# A minibinder against a putative Se/S carrier domain from Bacillota

The target was a putative Se/S carrier protein-like domain-containing protein from Bacillota, and the sequence used may be a single domain of it. The site lay along one of its helices and took in neighboring strand and loop residues.

Target sequence: MTEKYPFFMITFPSVHHALRFESRMKGSGTSFQLVPVPREISSSCGVAAKVTATSERALIDTVEKVGVEYDSIYLYQSPKEKPRLLKRVE

The binder was a 91-residue minibinder that faced this site with its first and second helices.

Starting design: GPETPEERAEARELVSVIAYYFEAVEEVALNPEEYESPEAAFQQGEFYFHIGHQAFLEKGAYFTRRQRRRIRRLFRRARRYLRQLRRLAAQ

Predicted starting complex, target first:
Amino acid sequence: MTEKYPFFMITFPSVHHALRFESRMKGSGTSFQLVPVPREISSSCGVAAKVTATSERALIDTVEKVGVEYDSIYLYQSPKEKPRLLKRVE
Amino acid sequence: GPETPEERAEARELVSVIAYYFEAVEEVALNPEEYESPEAAFQQGEFYFHIGHQAFLEKGAYFTRRQRRRIRRLFRRARRYLRQLRRLAAQ
Repeated sequence: MTEKYPFFMITFPSVHHALRFESRMKGSGTSFQLVPVPREISSSCGVAAKVTATSERALIDTVEKVGVEYDSIYLYQSPKEKPRLLKRVE
Repeated sequence: GPETPEERAEARELVSVIAYYFEAVEEVALNPEEYESPEAAFQQGEFYFHIGHQAFLEKGAYFTRRQRRRIRRLFRRARRYLRQLRRLAAQ
């Protein structure tokens, strides 16, 4: 399967957080899927949300409006670059 | 502490999503030819099963007795289909 860049990766404190996020995101019209957390990023649980069809600003605004606790958001710009951390909730 | 209406609604929603993922394991097992290989089908089923299973373990005490009983039935059914996928991938 060919990866389309850029895309975003959202990590969560637990699987039920990821599931709650998914449920609320389906109402937003934003395309995404739950995927195993990639090996190059650290996460509290092994499930992340991959989003491939939105702008960085729009994604962050949507995630904040969804209101589900998350850990971090990463940007994958290209296959040869390390993901860039956009936001971390501390 | 006592459940609020919001918490009860969230619990019902989470039950539905857990059920969706356990049923998705069955869907993979009934359509393994839709995947690149038997191994790919097994890996997909395993991921769906993991999602449902972990969410239930995390919030199991949160659900009502009736909700837990429903989820356990779905878990056992999904586990049988996951074993079917594993056998197919082992050929």

Every gain, loss and tie described here was estimated by computation, as were the structures, and none was measured. Each mutant was made from the best design up to that point, called the parent, and compared with it.

## The start of the target helix and the binder's supporting residues

The first mutant carried Q54F, in the binder's second helix, where the glutamine rested against target V15. With Q54F in place, the binder was predicted to underperform the parent by a wide margin. The mutant could not be placed reliably on the target, so there were no new contacts to read. A rigid ring may have been too bulky for a space that suited a flexible amide. Q54 stayed.

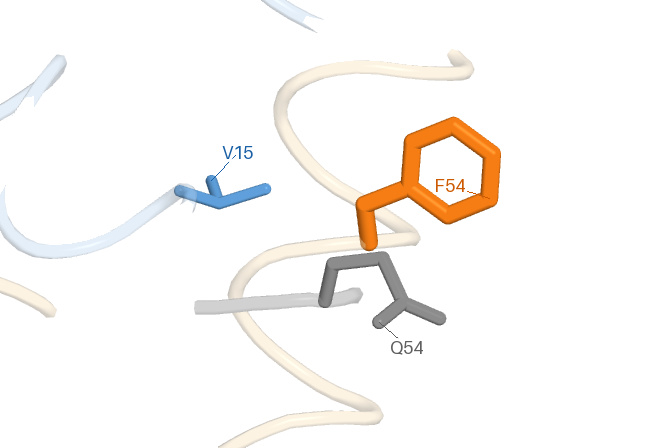
Close-up of Q54F beside target V15, with the old side chain in gray, the new one in orange and the target in blue. The close-ups each come from a single predicted structure, whose polar contacts are dashed; the description keeps to bonds found in a majority of the models.

A11I enlarged a residue in the binder's first helix that had no consistent contact with the target. With the parent as the baseline, A11I raised the predicted affinity, and the mutant became the new parent. The isoleucine made no lasting contact either, so the contacts did not explain the gain. It may have helped the binder hold its own shape.

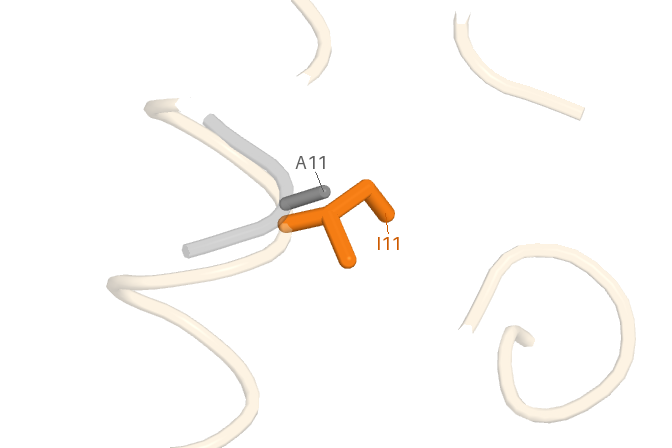
Close-up of A11I, with no target residue near enough to be drawn.

Q54F was then made in the parent carrying A11I, again replacing the glutamine that lay against target V15. The prediction was that engagement with the target would be severely impaired if the binder took on this change. Once more no dependable arrangement emerged, which suggested a local problem that A11I could not offset. The change was dropped.

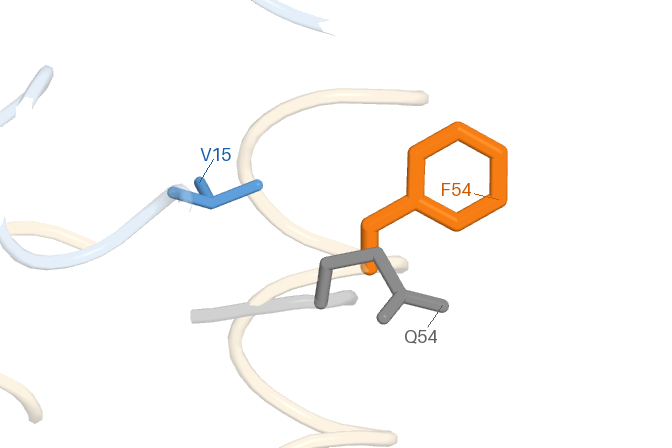
Close-up of Q54F with target V15.

E58K reversed a charge in the binder's second helix. E58 had lain against target S14 and V15, hydrogen bonding to S14 and H16 and to the backbone of V15 and H16. The change was predicted to make the binder bind far worse, and the mutant had no well-defined position on the target. The first turn of a helix exposes backbone NH groups and carries a partial positive charge, which probably suited a carboxylate and disfavored lysine. E58 was kept.

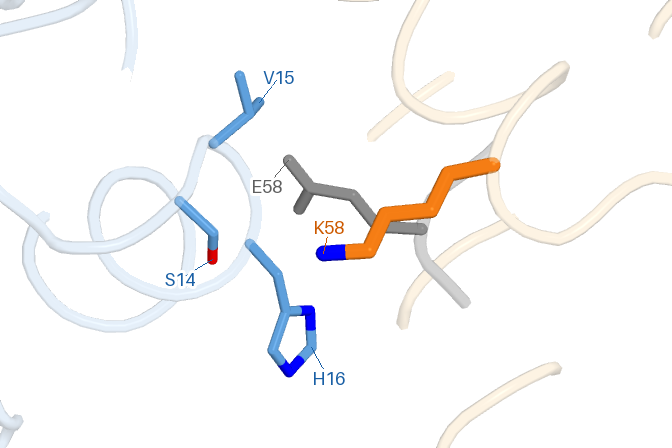
Close-up of E58K with target S14, V15 and H16.

H50F altered a residue earlier in the same binder helix, where the histidine only grazed target V15 and V47. For the binder carrying H50F, the computed association was favored over that of the parent. F50 settled against target V47, and elsewhere binder E10 gained a salt bridge to target R20. A nonpolar ring likely matched this valine surface better than the polar imidazole had. H50F was carried forward alongside A11I.

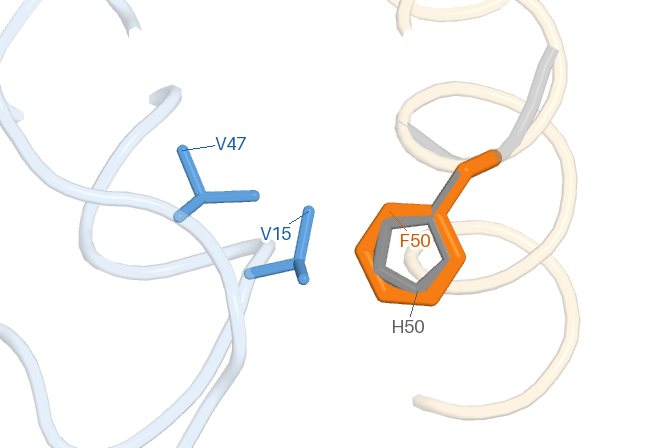
Close-up of H50F with target V15 and V47.

## Along the binder's first helix

E13R replaced a binder glutamate that hydrogen bonded to target S23. With E13R in place, the binder fell far short of the parent in the predictions. The arginine found no regular partner, binder L14 lost its packing against target H16 and L19, and binder E58 lost its hydrogen bond to target S14. Such scattered losses suggested that the longer, oppositely charged side chain had disturbed the seating of the whole binder. The parent stood.

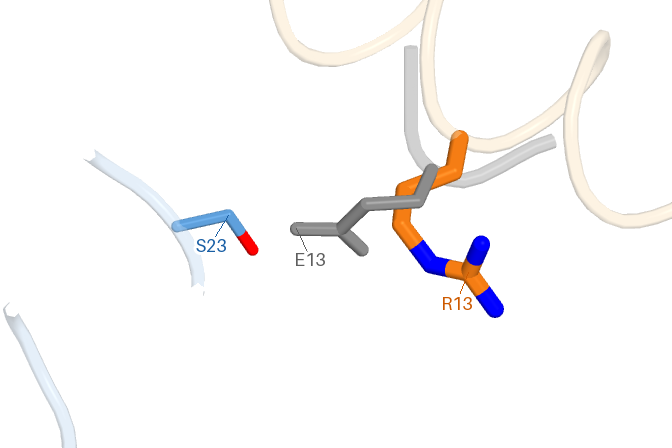
Close-up of E13R with target S23.

V17Q put a polar side chain where the binder's valine had leaned on target L19. Relative to the parent, it increased the modelled affinity. Q17 still lay against L19, and it added hydrogen bonds to that residue's backbone and to target E22. Binder F50 also picked up target V15, while the salt bridge from binder E10 to target R20 disappeared. Glutamine seemed long enough to cover the leucine with its methylenes while its amide reached polar partners. V17Q joined A11I and H50F in the parent.

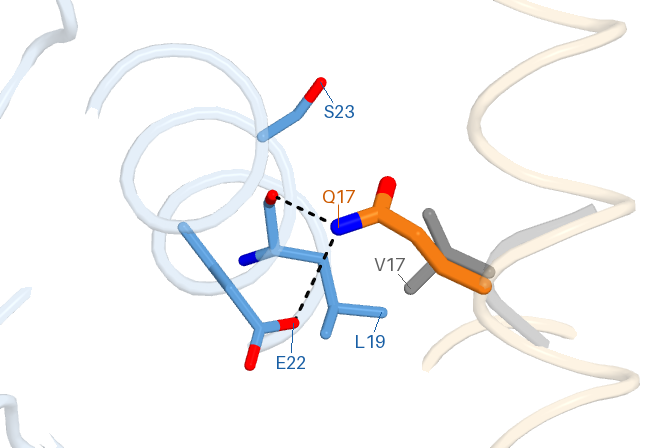
Close-up of V17Q with target L19, E22 and S23.

Y21F removed the hydroxyl from a binder tyrosine that lay across target L19 and E22 and hydrogen bonded to E22. If the binder took on this change, its engagement was expected to be greatly weakened. F21 still touched L19 but lost both the packing and the hydrogen bond with E22, and binder E58 no longer bonded to target S14. The hydroxyl apparently anchored the ring to the target's glutamate, so a small deletion had a large cost. Y21 was retained.

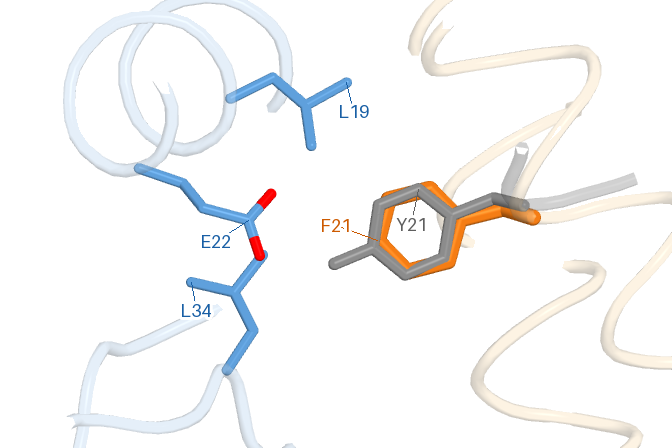
Close-up of Y21F with target L19, E22 and L34.

Y20K changed the adjacent binder tyrosine, which had no persistent contact with the target. In the calculations, it made the binder bind about as well as before. The lysine came near target K26, a like charge, but flexible surface side chains can move apart and be screened by water, which may be why the pairing was tolerated. The change was not adopted.

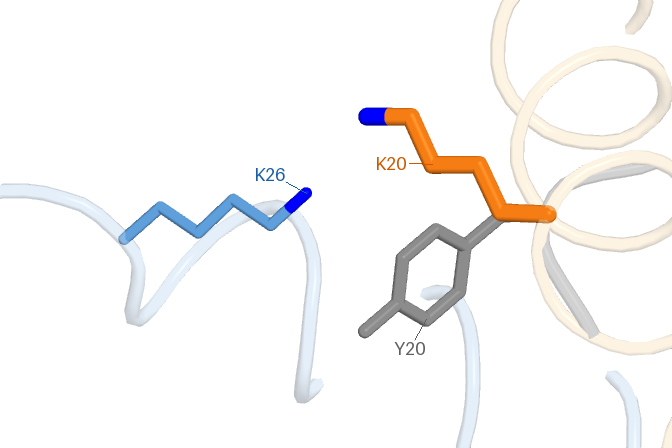
Close-up of Y20K with target K26.

## Where the second helix meets the target's helix tip and loops

E58M placed a nonpolar side chain where the binder's glutamate had hydrogen bonded to target S14, H16 and the backbone of V15 and H16. For this mutant, the predicted association was disfavored relative to the parent. M58 rested on H16 and made none of those bonds, while binder E10 switched its salt bridge from target R24 to R20. Packing alone probably could not make up for leaving the helix tip without a good acceptor. The glutamate remained.

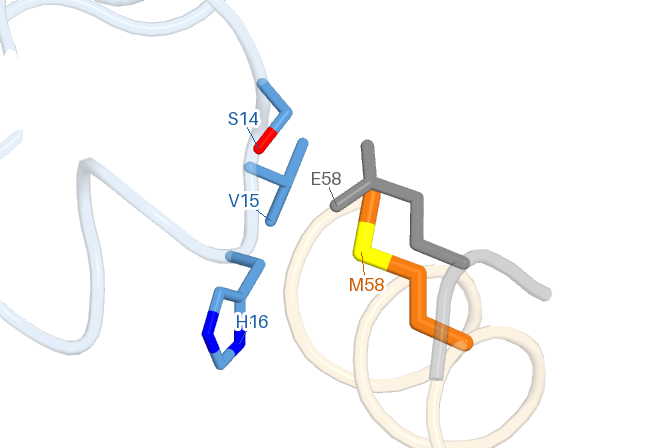
Close-up of E58M with target S14, V15 and H16.

E58Q kept the shape of that glutamate, with its network around target S14, V15 and H16 at stake, but removed the charge. With E58Q in place, the binder was computed to underperform the parent. Q58 preserved the backbone hydrogen bonds, the bond to H16 and the packing against V15, but lost contact with S14. Taken together, the variants suggested that the site favored a negatively charged acceptor, since neutral residues did worse and a positive one far worse. E58 again stayed.

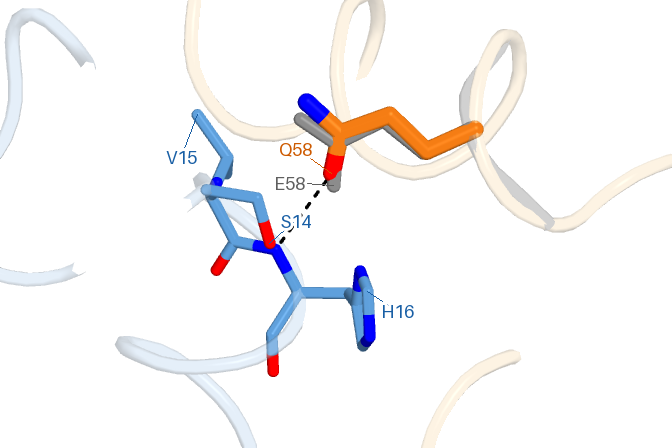
Close-up of E58Q with target S14, V15 and H16.

F50Y added a hydroxyl to the binder ring that sat against target V15 and V47. It left the predicted affinity at about the parent's level. Y50 kept both valines, reached target G46 and hydrogen bonded to its backbone. The new bond may only have repaid the cost of taking the hydroxyl out of water. The parent kept F50.

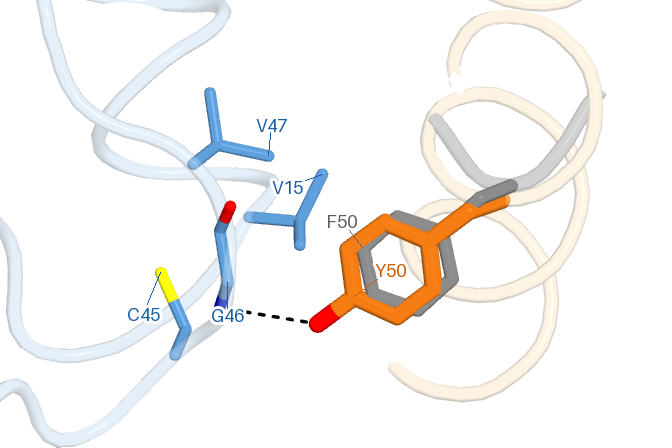
Close-up of F50Y with target V15, C45, G46 and V47.

## The hydrophobic center and the periphery

L14K introduced a charge in the binder's first helix, where the leucine nestled against target H16 and L19. If the binder took on L14K, its engagement was predicted to suffer heavily. No trustworthy model of the complex resulted. Lysine would probably have buried a charge against L19, close to the positive target R20, while giving up the leucine's nonpolar fit. The change was set aside.

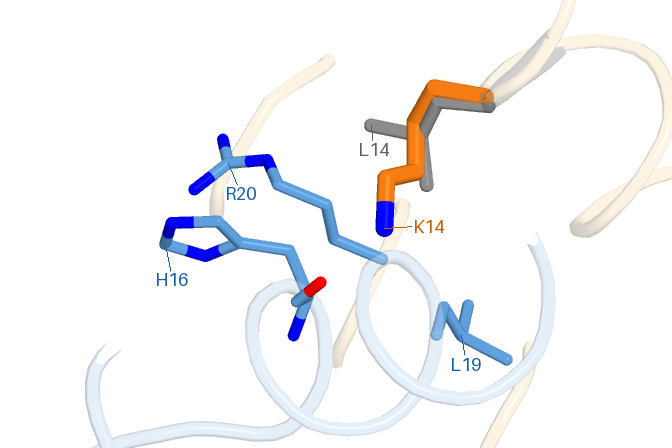
Close-up of L14K, laid onto the parent's pose, with target H16, L19 and R20.

E36M lay in a binder loop, where the glutamate had no stable partner on the target. The change was computed to make little difference to binding. M36 touched target M1, but chain ends are often mobile, and a contact there probably offered little. It was not carried forward.

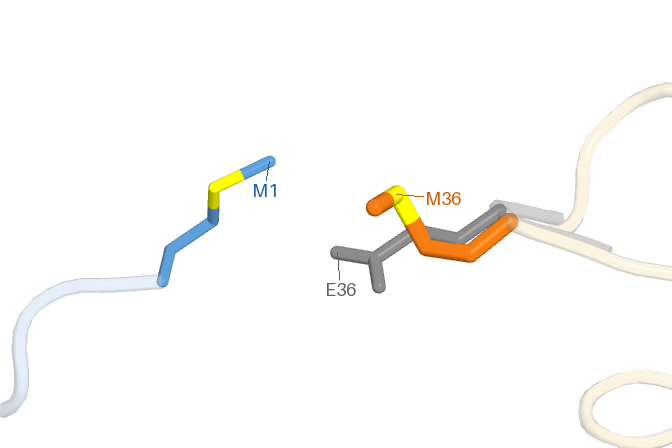
Close-up of E36M with target M1.

I51W enlarged a residue in the binder's second helix that pressed against target L19. For the binder carrying I51W, the modelled association was strongly disfavored relative to the parent, and its placement on the target was uncertain. The indole was likely too large for this enclosed position and held the surfaces apart. I51 was kept.

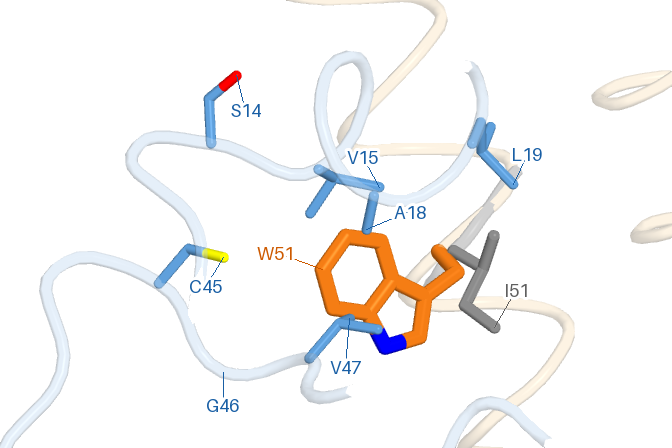
Close-up of I51W, laid onto the parent's pose, with target residues including V15, A18, L19 and V47.

L14N exchanged the binder leucine that contacted target H16 and L19 for a neutral, polar residue of similar size. It was predicted to make the binder bind much worse, and no convincing bound arrangement was found. Because asparagine and lysine both did so poorly, lost hydrophobic packing was a likelier common cause than charge alone. L14 stayed.

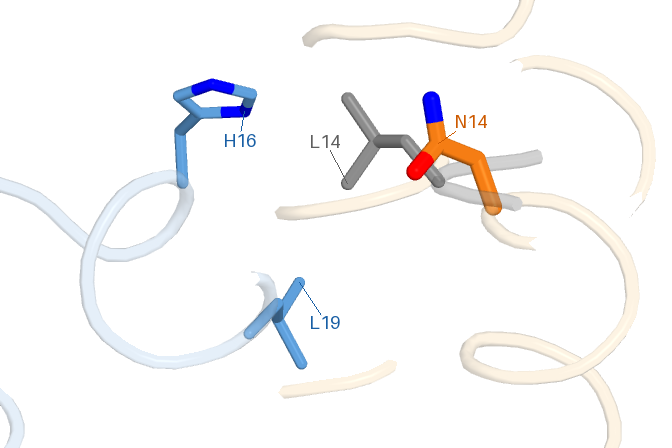
Close-up of L14N with target H16 and L19.

## The interface as a whole

The best design of the series carried A11I+V17Q+H50F. It ranked far above the start in predicted binding, and its interface was modelled with confidence.

Final design: GPETPEERAEIRELVSQIAYYFEAVEEVALNPEEYESPEAAFQQGEFYFFIGHQAFLEKGAYFTRRQRRRIRRLFRRARRYLRQLRRLAAQ

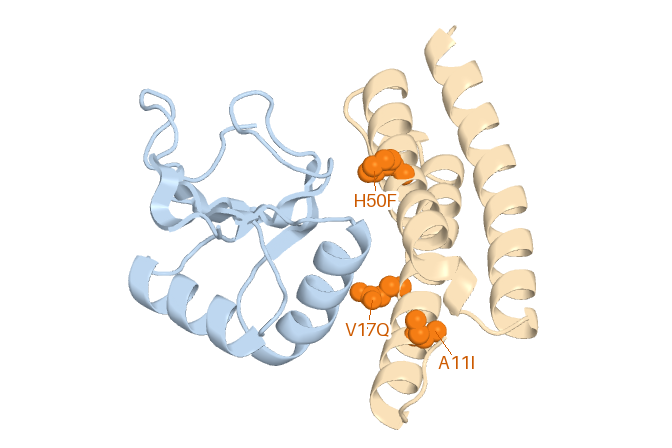
The whole final complex, with the target in pale blue, the binder in pale orange and the side chains that differ from the start as orange spheres.

The predictions favored a binder that surrounded target L19 with well-fitted side chains: leucine at binder position 14, isoleucine at 51, glutamine at 17 and tyrosine at 21. The glutamine and tyrosine combined that packing with hydrogen bonds to target E22. Beside this center, phenylalanine or tyrosine at 50 covered target V15 and V47 about equally well. Binder F47 lay across target L34, V35, P36 and V47, and binder E10 paired with target R24, although neither was varied.

Around the edges, the predictions favored glutamate at binder position 58 to meet the start of the target helix, glutamate over arginine at 13 facing target S23, and glutamine over phenylalanine at 54. Isoleucine was preferred to alanine at 11 without a direct contact, while positions 20 and 36 were indifferent to the changes tried. The things to avoid, by these predictions, were large rings at 51 or 54, polar residues at 14, positive charges at 13 or 58, neutralizing 58, and removing the hydroxyl at 21.